The target was the HMA domain of the probable copper-exporting P-type ATPase V from Mycobacterium tuberculosis.

Target sequence: MRVCVTGFNVDAVRAVAIEETVSQVTGVHAVHAYPRTASVVIWYSPELGDTAAVLSAITKAQHVPA

Starting antibody Fv, numbered sequentially along each chain: VH: EVQLVESGGGLVQPGGSLRLSCAASGFTLGNYGTHWVRQAPGKGLEWVAYIYAVLDSTSYADSVKGRFTISADTSKNTAYLQMNSLRAEDTAVYYCARDNLKVEIDGGPSSDPTKSYWGQGTLVTVSS VL: DIQMTQSPSSLSASVGDRVTITCRASQSDYYPVAWYQQKPGKAPKLLIYSASTLESGVPSRFSGSRSGTDFTLTISSLQPEDFATYYCQQLEDTPYTFGQGTKVEIK

Structure prediction before any mutation:
């Protein structure tokens, strides 16, 4: 499954933190954060992982202290 | 114009059941998180549940877990809160709200600003 | 569960005053905190998300900040339309708990 998440500020620092945090979630194959468009694209397998954990990781990573 | 309209509130006896509806217009409900938040008369806000329909993800406050079920019908662009085994402490105005986090299956990068929106609330009274 | 302890429970202020409201989170390494304004008989309105990001259309006199587990909403110059009740909400982990609220009243 491929999802695009928007609606929050994505800068270069948050982009790295988002990718590091989300990539560790079980079932996530790839994650890319795009500061130019303030978006995060995630490829994951919902049958292998916990979809709520993906959502939680995105929410937490957007608030990383700089 | 984005709108959320709650309905289905009313008076119900303890142990009874009620289903609340949250009808969305001006956006695709399934692409956003929908939350239920309640407020007892003269009291503060209490988060109740969320659904992200596109992710098939739900969560509940401990006070309602096992009694309430949040769901969505994307063909009707409507979210629901099924409330069973109602108690006096469930008496409140129930709001549905859309958060500002957009999630799309096979969507591309987007710079669209998003906003949080709340409905007007629907009153649930649980009393003998 | 993360508890949000909000203070003060109420305050009185004059138009033009600087107003500060604080929420303390009981635990957390991440701090996705939102601030809401609610007027009597109305639904809450989001002011601040991600602790310090202003929602679209919210006046710049509102700001949010964080120091450790302490979160602050500041109104730099209080206006007549700002008399309301304010709530913080943590969005780190479910249940997404709110603070108890702060009623801002005209002096």
């Amino acid at each position: 499954m491929r999802v695009c998440v928007t609606g929050f500020n994505v800068d270069a620092v948050r982009a790295v933190a988002i990718e590091e945090t989300v990539s560790q979630v079980t079932g996530v194959h790839a994650v890319h954060a795009y500061p130019r468009t303030a978006s995060v694209v995630i490829w994951y397998s919902p049958e292998l992982g916990d979809t709520a954990a993906v959502l939680s990781a995105i929410t937490k990573a957007q608030h990383v202290p700089a | 114009e984005v709108q959320l309209v709650e309905s289905g509130g009313g008076l119900v006896q303890p142990g009874g059941s009620l289903r609340l509806s949250c009808a969305a217009s001006g956006f695709t409900l399934g692409n956003y998180g929908t939350h239920w938040v309640r407020q007892a008369p003269g009291k503060g806000l209490e988060w109740v549940a969320y659904i992200y329909a596109v992710l098939d993800s739900t969560s509940y406050a401990d006070s309602v877990k096992g009694r309430f079920t949040i769901s969505a019908d994307t063909s009707k662009n409507t979210a629901y809160l099924q409330m069973n085994s109602l108690r006096a402490e469930d008496t409140a105005v129930y709001y549905c709200a859309r958060d500002n986090l957009k999630v799309e299956i096979d969507g591309g990068p987007s710079s669209d600003p998003t906003k949080s929106y709340w409905g007007q609330g629907t009153l649930v009274t649980v009393s003998s | 569960d993360i508890q949000m302890t909000q203070s003060p429970s109420s305050l009185s202020a004059s138009v033009g005053d600087r107003v500060t409201i604080t929420c303390r989170a009981s635990q957390s390494d991440y701090y996705p905190v939102a601030w809401y304004q609610q007027k009597p008989g109305k639904a809450p309105k989001l002011l601040i998300y991600s602790a310090s990001t202003l929602e679209s259309g919210v006046p710049s006199r509102f700001s949010g900040s964080r120091s450790g587990t302490d979160f602050t909403l500041t109104i730099s110059s209080l206006q007549p339309e700002d008399f309301a009740t304010y709530y913080c909400q943590q969005l780190e982990d479910t249940p997404y708990t709110f603070g108890q609220g702060t009623k801002v009243e005209i002096k």

All structures and binding outcomes were computed, and none was measured experimentally.

## Round 1

With VH S110L and VL S50R, predicted affinity was far lower, and the starting design remained the incumbent. VH Ser110 had rested against target Thr6, while VL Ser50 had grazed target Gln62 and His63. The variant could not be placed reliably, leaving the cause unresolved.

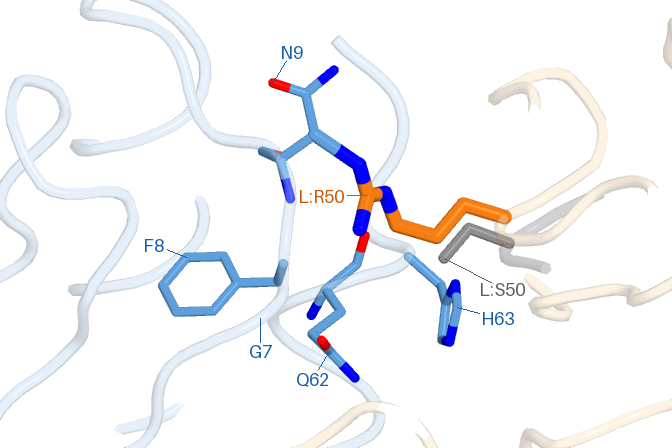
VL S50R (old side chain gray, new orange) with target Gly7, Phe8, Asn9, Gln62 and His63 (blue). Only one of the repeated predictions is pictured each time, with dashes for its possible hydrogen bonds; the text counts only contacts that most of the models share.

## Round 2

VH K102L and D106Q sent computed binding sharply down. The original residues had formed backbone hydrogen bonds with target Thr6 and Arg2, respectively. Such bonds need no particular side chain, so the lost charges may have mattered, but no dependable pose was available to check this.

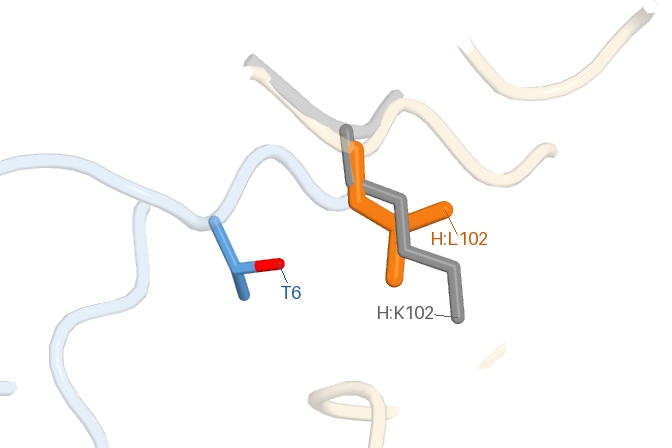
VH K102L with target Thr6.

## Round 3

VH P109N and T114N left predicted affinity about the same and were not kept. VH Asn109 gave up proline's packing against target Tyr34 and Thr37, whereas VH Asn114 added a hydrogen bond to target Thr6. Gains and losses may have cancelled.

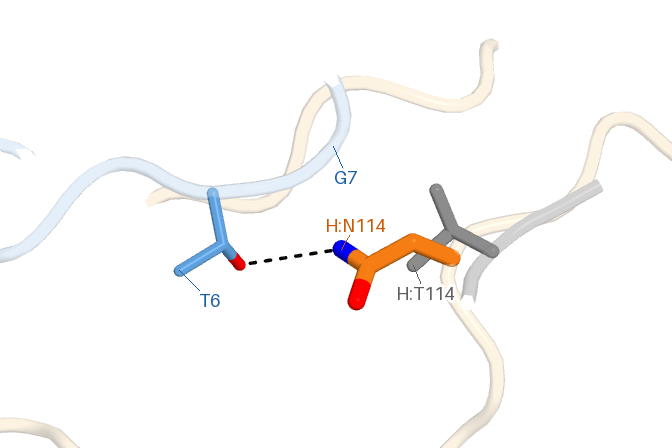
VH T114N with target Thr6 and Gly7.

## Round 4

After VH S57D and E104A, computed binding went down. VH Ser57 had lain at the edge of target Thr51, Ala52 and Leu55, and VH Glu104 had paired with the backbone of target Cys4. Aspartate may suit that largely nonpolar helical patch poorly, although the variant's placement was uncertain.

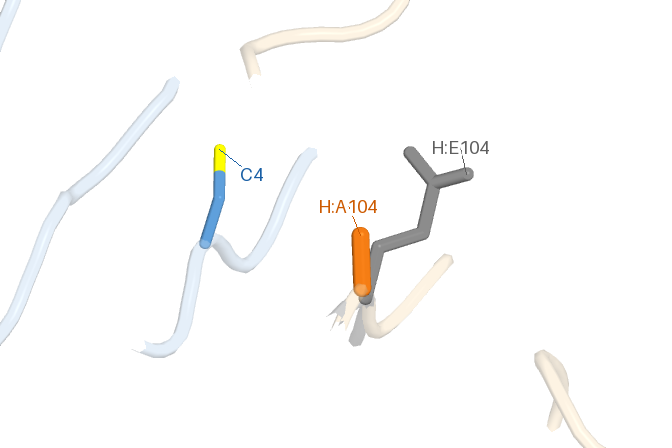
VH E104A with target Cys4.

## Round 5

VH L101I and S111A gave higher predicted affinity and were carried forward. VH Ile101 lay against target Gly7 and Phe8, where leucine had met Val5 and Phe8. VH Ala111 settled onto target Thr37, which serine had only brushed, and VH Ile105 gained contact with target Met1. Closer nonpolar packing plausibly helped, through either substitution or both.

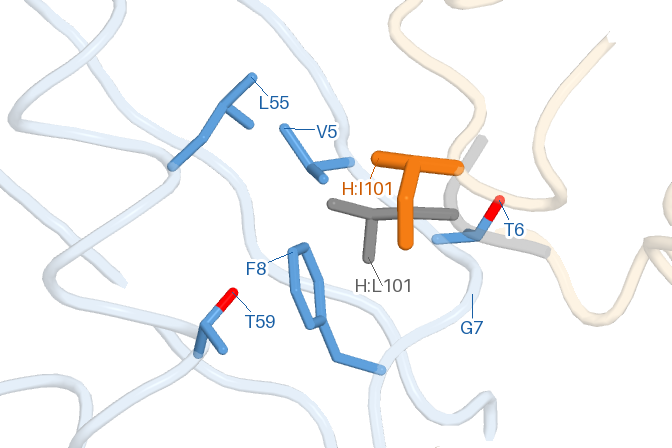
VH L101I with target Val5 to Phe8, Leu55 and Thr59.

## Round 6

With VH Y52R and I105V, computed binding went up, making this the incumbent. VH Arg52 retained the contact with target Leu55, and VH Val105 that with target Met1. VH Val103 now also reached target Leu55, and VH Thr114 reached target Thr6, suggesting that the CDR-H3 loop sat more snugly.

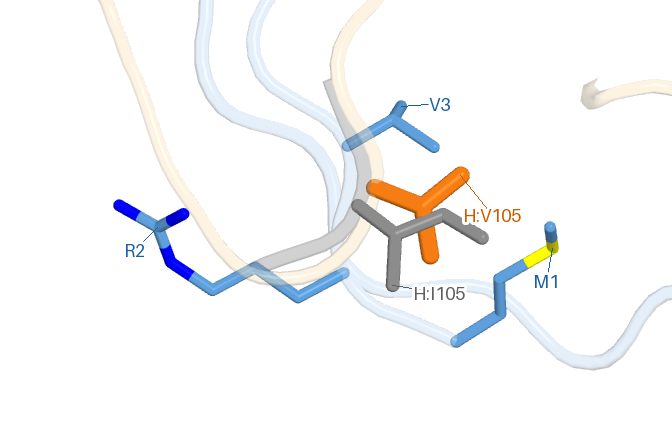
VH I105V with target Met1, Arg2 and Val3.

## Round 7

VH Y50F, V54Y, K102R and V103Y lowered predicted affinity. VH Arg102 preserved the backbone bond to target Thr6, but VH Phe50 and Tyr54 made no lasting contact. VH Tyr103 still met target Val3 and Val5 but lost Leu55, perhaps because a large ring fitted this patch less well than valine.

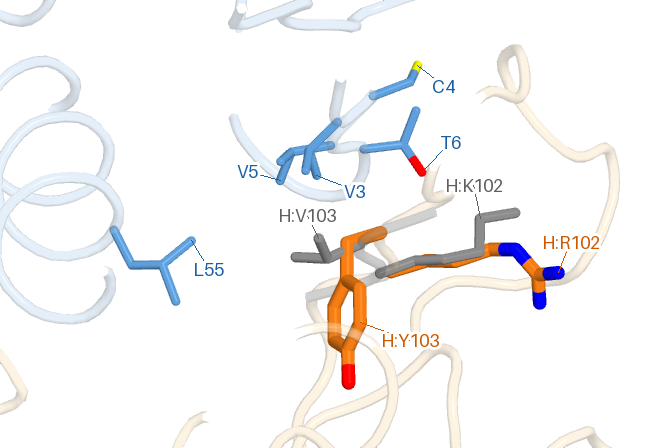
VH V103Y and K102R with target Val3 to Thr6 and Leu55.

## Round 8

VH L55K and VL Y30A brought computed binding down. The VH leucine had covered target Thr51 and Leu55, whereas lysine merely skimmed target Asp50. VL Ala30 lost tyrosine's contact with target His63. Either loss of packing could explain the decline.

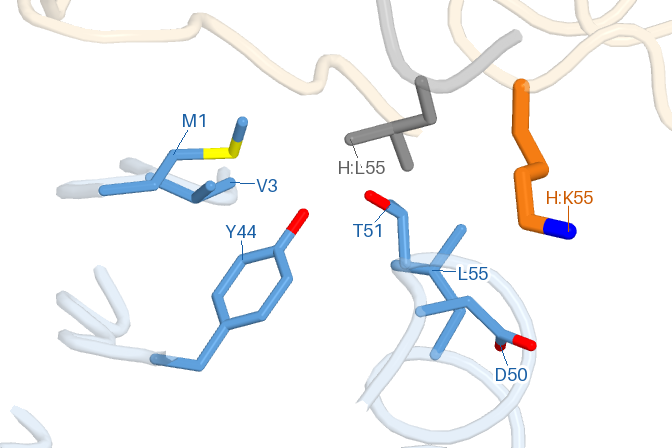
VH L55K with target Met1, Val3, Tyr44, Asp50, Thr51 and Leu55.

## Round 9

For VH E104F and P109L, predicted affinity was much lower. VH Phe104 kept the backbone bond to target Cys4 and packed against it, but VH Leu109 lost proline's contact there. The backbone bond between VH Asp106 and target Arg2 also disappeared, suggesting a disturbed pairing with the target strand.

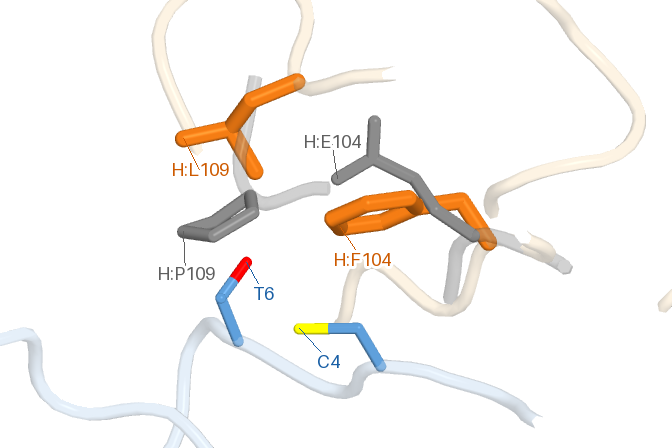
VH E104F and P109L with target Cys4 and Thr6.

## Round 10

VH I101W, E104L and T114S, together with VL P32A, drove computed binding far down. VH Trp101 added a hydrogen bond to the backbone of target Gly7, and VH Leu104 and VL Ala32 preserved existing contacts. However, VH Ser114 loosened from target Thr6 and Gly7, and VH Val103 lost target Leu55. The bulky indole may have displaced the loop.

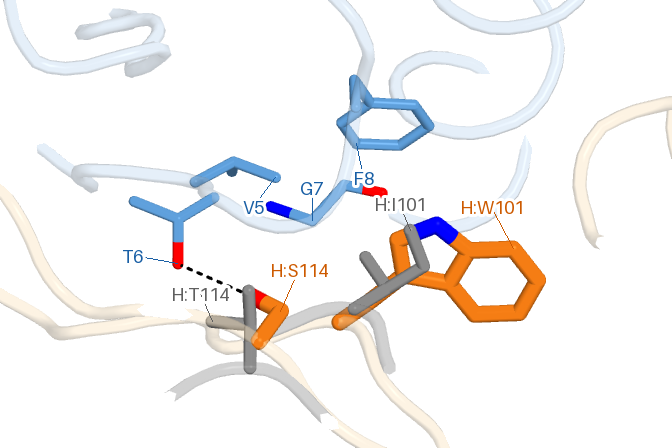
VH I101W and T114S with target Val5 to Phe8.

## Round 11

Combining VH V103I, E104R and V105I with VL T53S gave lower predicted affinity. VH Ile103 and Arg104 retained their predecessors' contacts, and VL Ser53 stayed marginal to target Asn9. VH Ile105 lost target Met1, and packing against target Thr6 and His63 was lost elsewhere, which together may explain the drop.

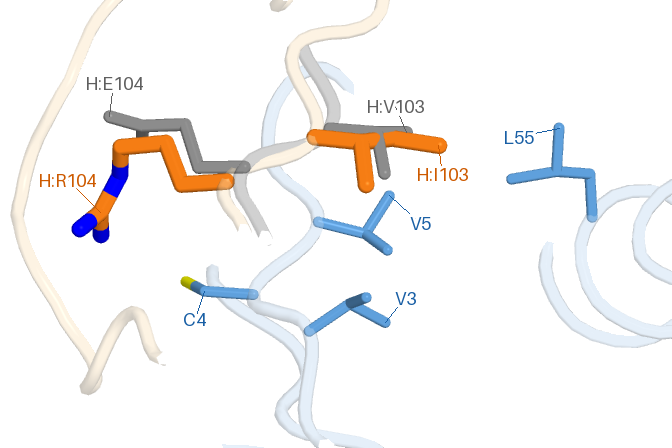
VH V103I and E104R with target Val3, Cys4, Val5 and Leu55.

## Round 12

Following VH D106V and VL E92G, computed binding went down steeply. VH Val106 kept the backbone bond to target Arg2, and VL position 92 had no stable contact before or after. Packing against target Met1 and Thr6 was lost elsewhere. Removing two acidic groups may have weakened attraction to basic target residues, but the contacts did not explain so large a fall.

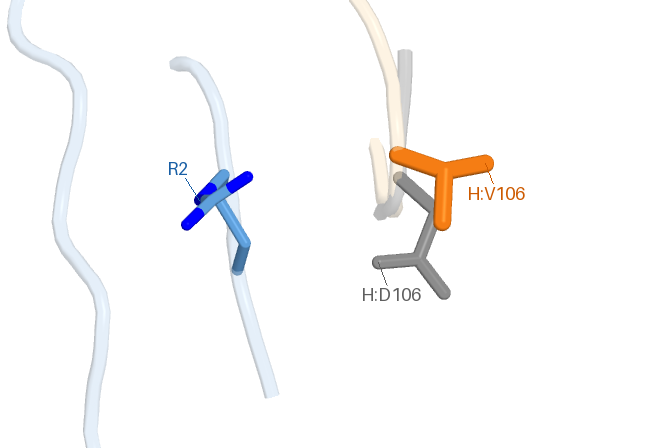
VH D106V with target Arg2.

## Round 13

VH I101W and VL P32A yielded far lower predicted affinity. Like isoleucine, VH Trp101 contacted target Gly7 and Phe8, while VL Ala32 largely withdrew from target Thr59. This pair thus sufficed for a large predicted loss without the other round 10 substitutions. Excess bulk and lost proline rigidity both remained possible causes.

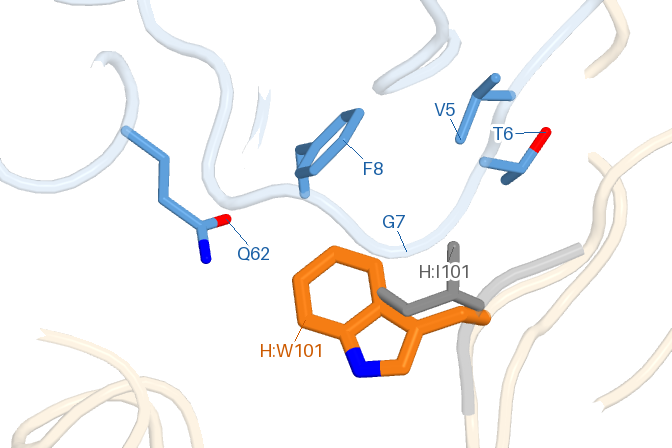
VH I101W with target Val5 to Phe8 and Gln62.

## Round 14

With VH G108W and T114S plus VL Y30V and S50R, computed binding went up, and all four entered the incumbent. Where serine had scarcely reached target Gln62, VL Arg50 hydrogen-bonded to the backbone of target Gly7 and lay against Asn9. The other three new residues made only glancing contact. VH Asp106 gained a salt bridge to target Arg2, and VL Tyr31 engaged target Asn9 and Gln62. Arginine's reach probably helped, but it was not tested alone and had accompanied a large predicted loss in round 1.

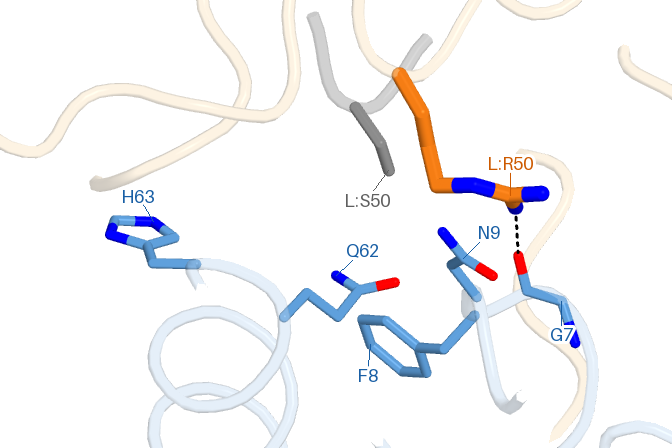
VL S50R with target Gly7, Phe8, Asn9, Gln62 and His63.

## Round 15

VH E104F and VL Y31K made predicted affinity much lower. VL Tyr31 had hydrogen-bonded to target Asn9 while leaning on Gln62 and His63, a dual role that lysine might not fill. VH Glu104 had paired with target Cys4. No trustworthy pose emerged to show what changed.

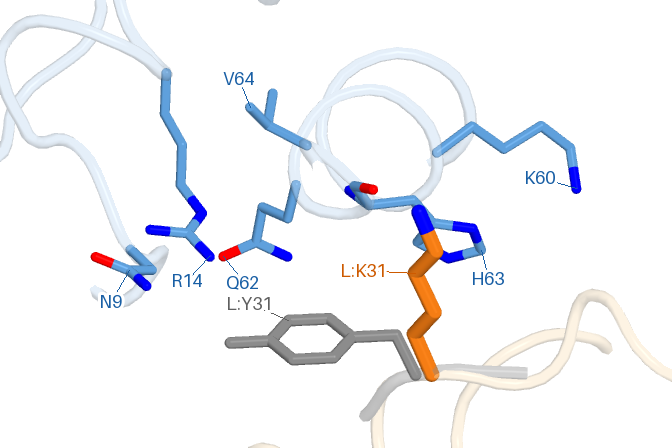
VL Y31K, overlaid on the earlier design's pose, with target Asn9, Arg14, Lys60 and Gln62 to Val64.

## Round 16

VH V103I, V105L and D106A with VL E92W took computed binding far down. VH Ile103 and Leu105 maintained their nonpolar contacts, but VH Ala106 lost the salt bridge to target Arg2. VL Trp92 traded a salt bridge to target Lys60 and a hydrogen bond to His63 for packing. The missing carboxylates were a likely cause, even though VL Asp93 took up a bridge to target Lys60.

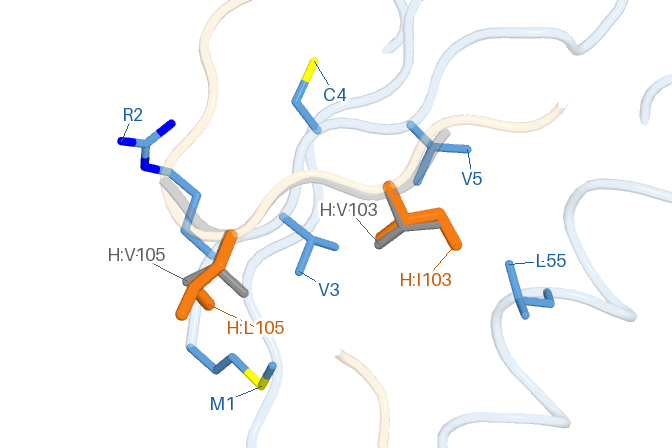
VH V103I and V105L with target Met1 to Val5 and Leu55.

## Round 17

After VH V103I and E104R, predicted affinity was essentially unchanged, and the incumbent stayed. VH Ile103 covered the same nonpolar patch, and VH Arg104 kept the backbone bond to target Cys4 despite the reversed charge. New contacts with target Thr51 and Thr6 may have offset a lost salt bridge to target Arg2.

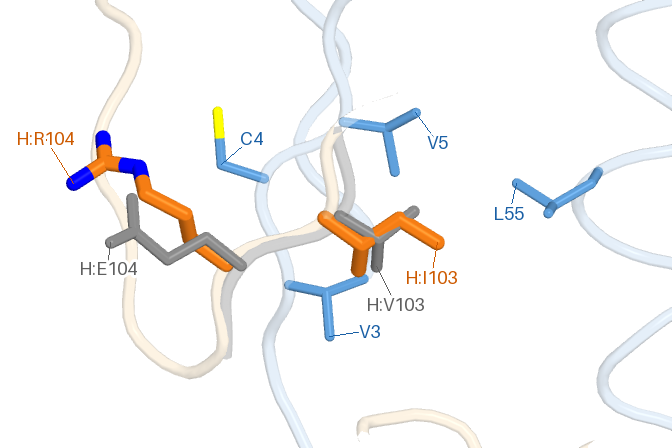
VH V103I and E104R with target Val3, Cys4, Val5 and Leu55.

## Round 18

With VH G107E and VL R50K, computed binding went down. VL Lys50 preserved the bond to target Gly7 and added one to Asn9. However, VH Glu107 lost glycine's backbone hydrogen bond to target Arg2, and the neighbouring VH Asp106 salt bridge vanished. Glycine's flexibility may have helped the loop fit around that arginine.

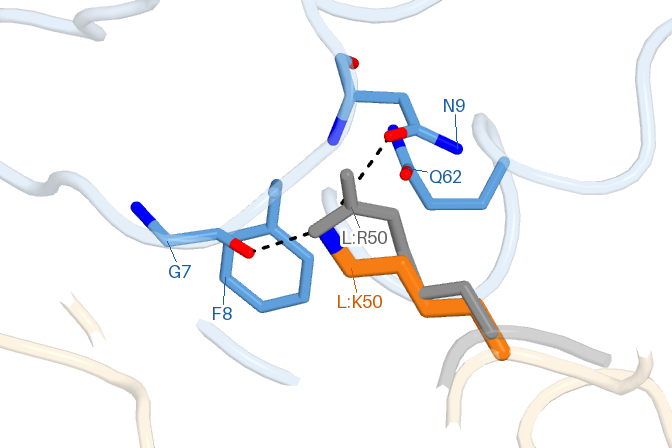
VL R50K with target Gly7, Phe8, Asn9 and Gln62.

## Final design and target preferences

The best design came from round 14 and carried VH Y52R, L101I, I105V, G108W, S111A and T114S with VL Y30V and S50R. Its predicted affinity was far higher than that of the starting Fv, and its interface was modelled with moderate confidence.

Final sequence: VH: EVQLVESGGGLVQPGGSLRLSCAASGFTLGNYGTHWVRQAPGKGLEWVAYIRAVLDSTSYADSVKGRFTISADTSKNTAYLQMNSLRAEDTAVYYCARDNIKVEVDGWPSADPSKSYWGQGTLVTVSS VL: DIQMTQSPSSLSASVGDRVTITCRASQSDVYPVAWYQQKPGKAPKLLIYRASTLESGVPSRFSGSRSGTDFTLTISSLQPEDFATYYCQQLEDTPYTFGQGTKVEIK

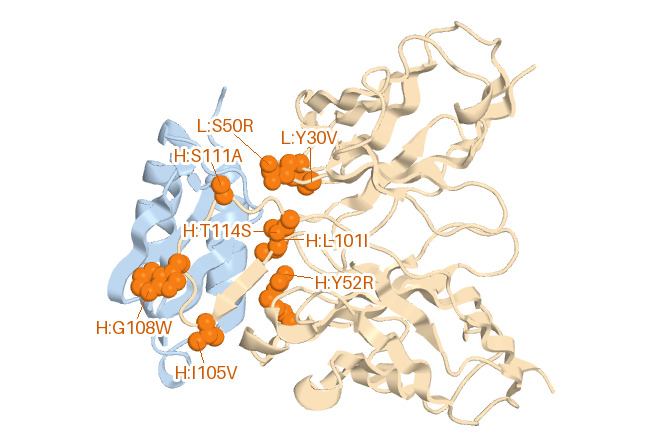
The final complex, with the target pale blue, the binder pale orange and side chains that differ from the start as orange spheres.

The predictions favored a CDR-H3 whose backbone at VH 102, 104 and 106 paired with target Thr6, Cys4 and Arg2. Moderately sized aliphatic side chains suited the adjoining surface: VH Ile101 at target Gly7 and Phe8, valine or isoleucine at VH 103 against target Val3, Val5 and Leu55, VH Val105 at target Met1, and VH Leu55 on the target helix.

Around this core, the models favored VH Asp106 and Gly107 at target Arg2, VL Glu92 at target Lys60 and His63, VL Pro32 at target Thr59, and the hydrogen-bonding VL Arg50 and Tyr31 along the target loop from Gly7 to Asn9. They disfavored variants that placed aromatic rings at VH 101, 103 or 104, put lysine at VH 55 or VL 31, or removed the acidic groups at VH 106 and VL 92. Because every round combined substitutions, these preferences for individual positions remained inferences.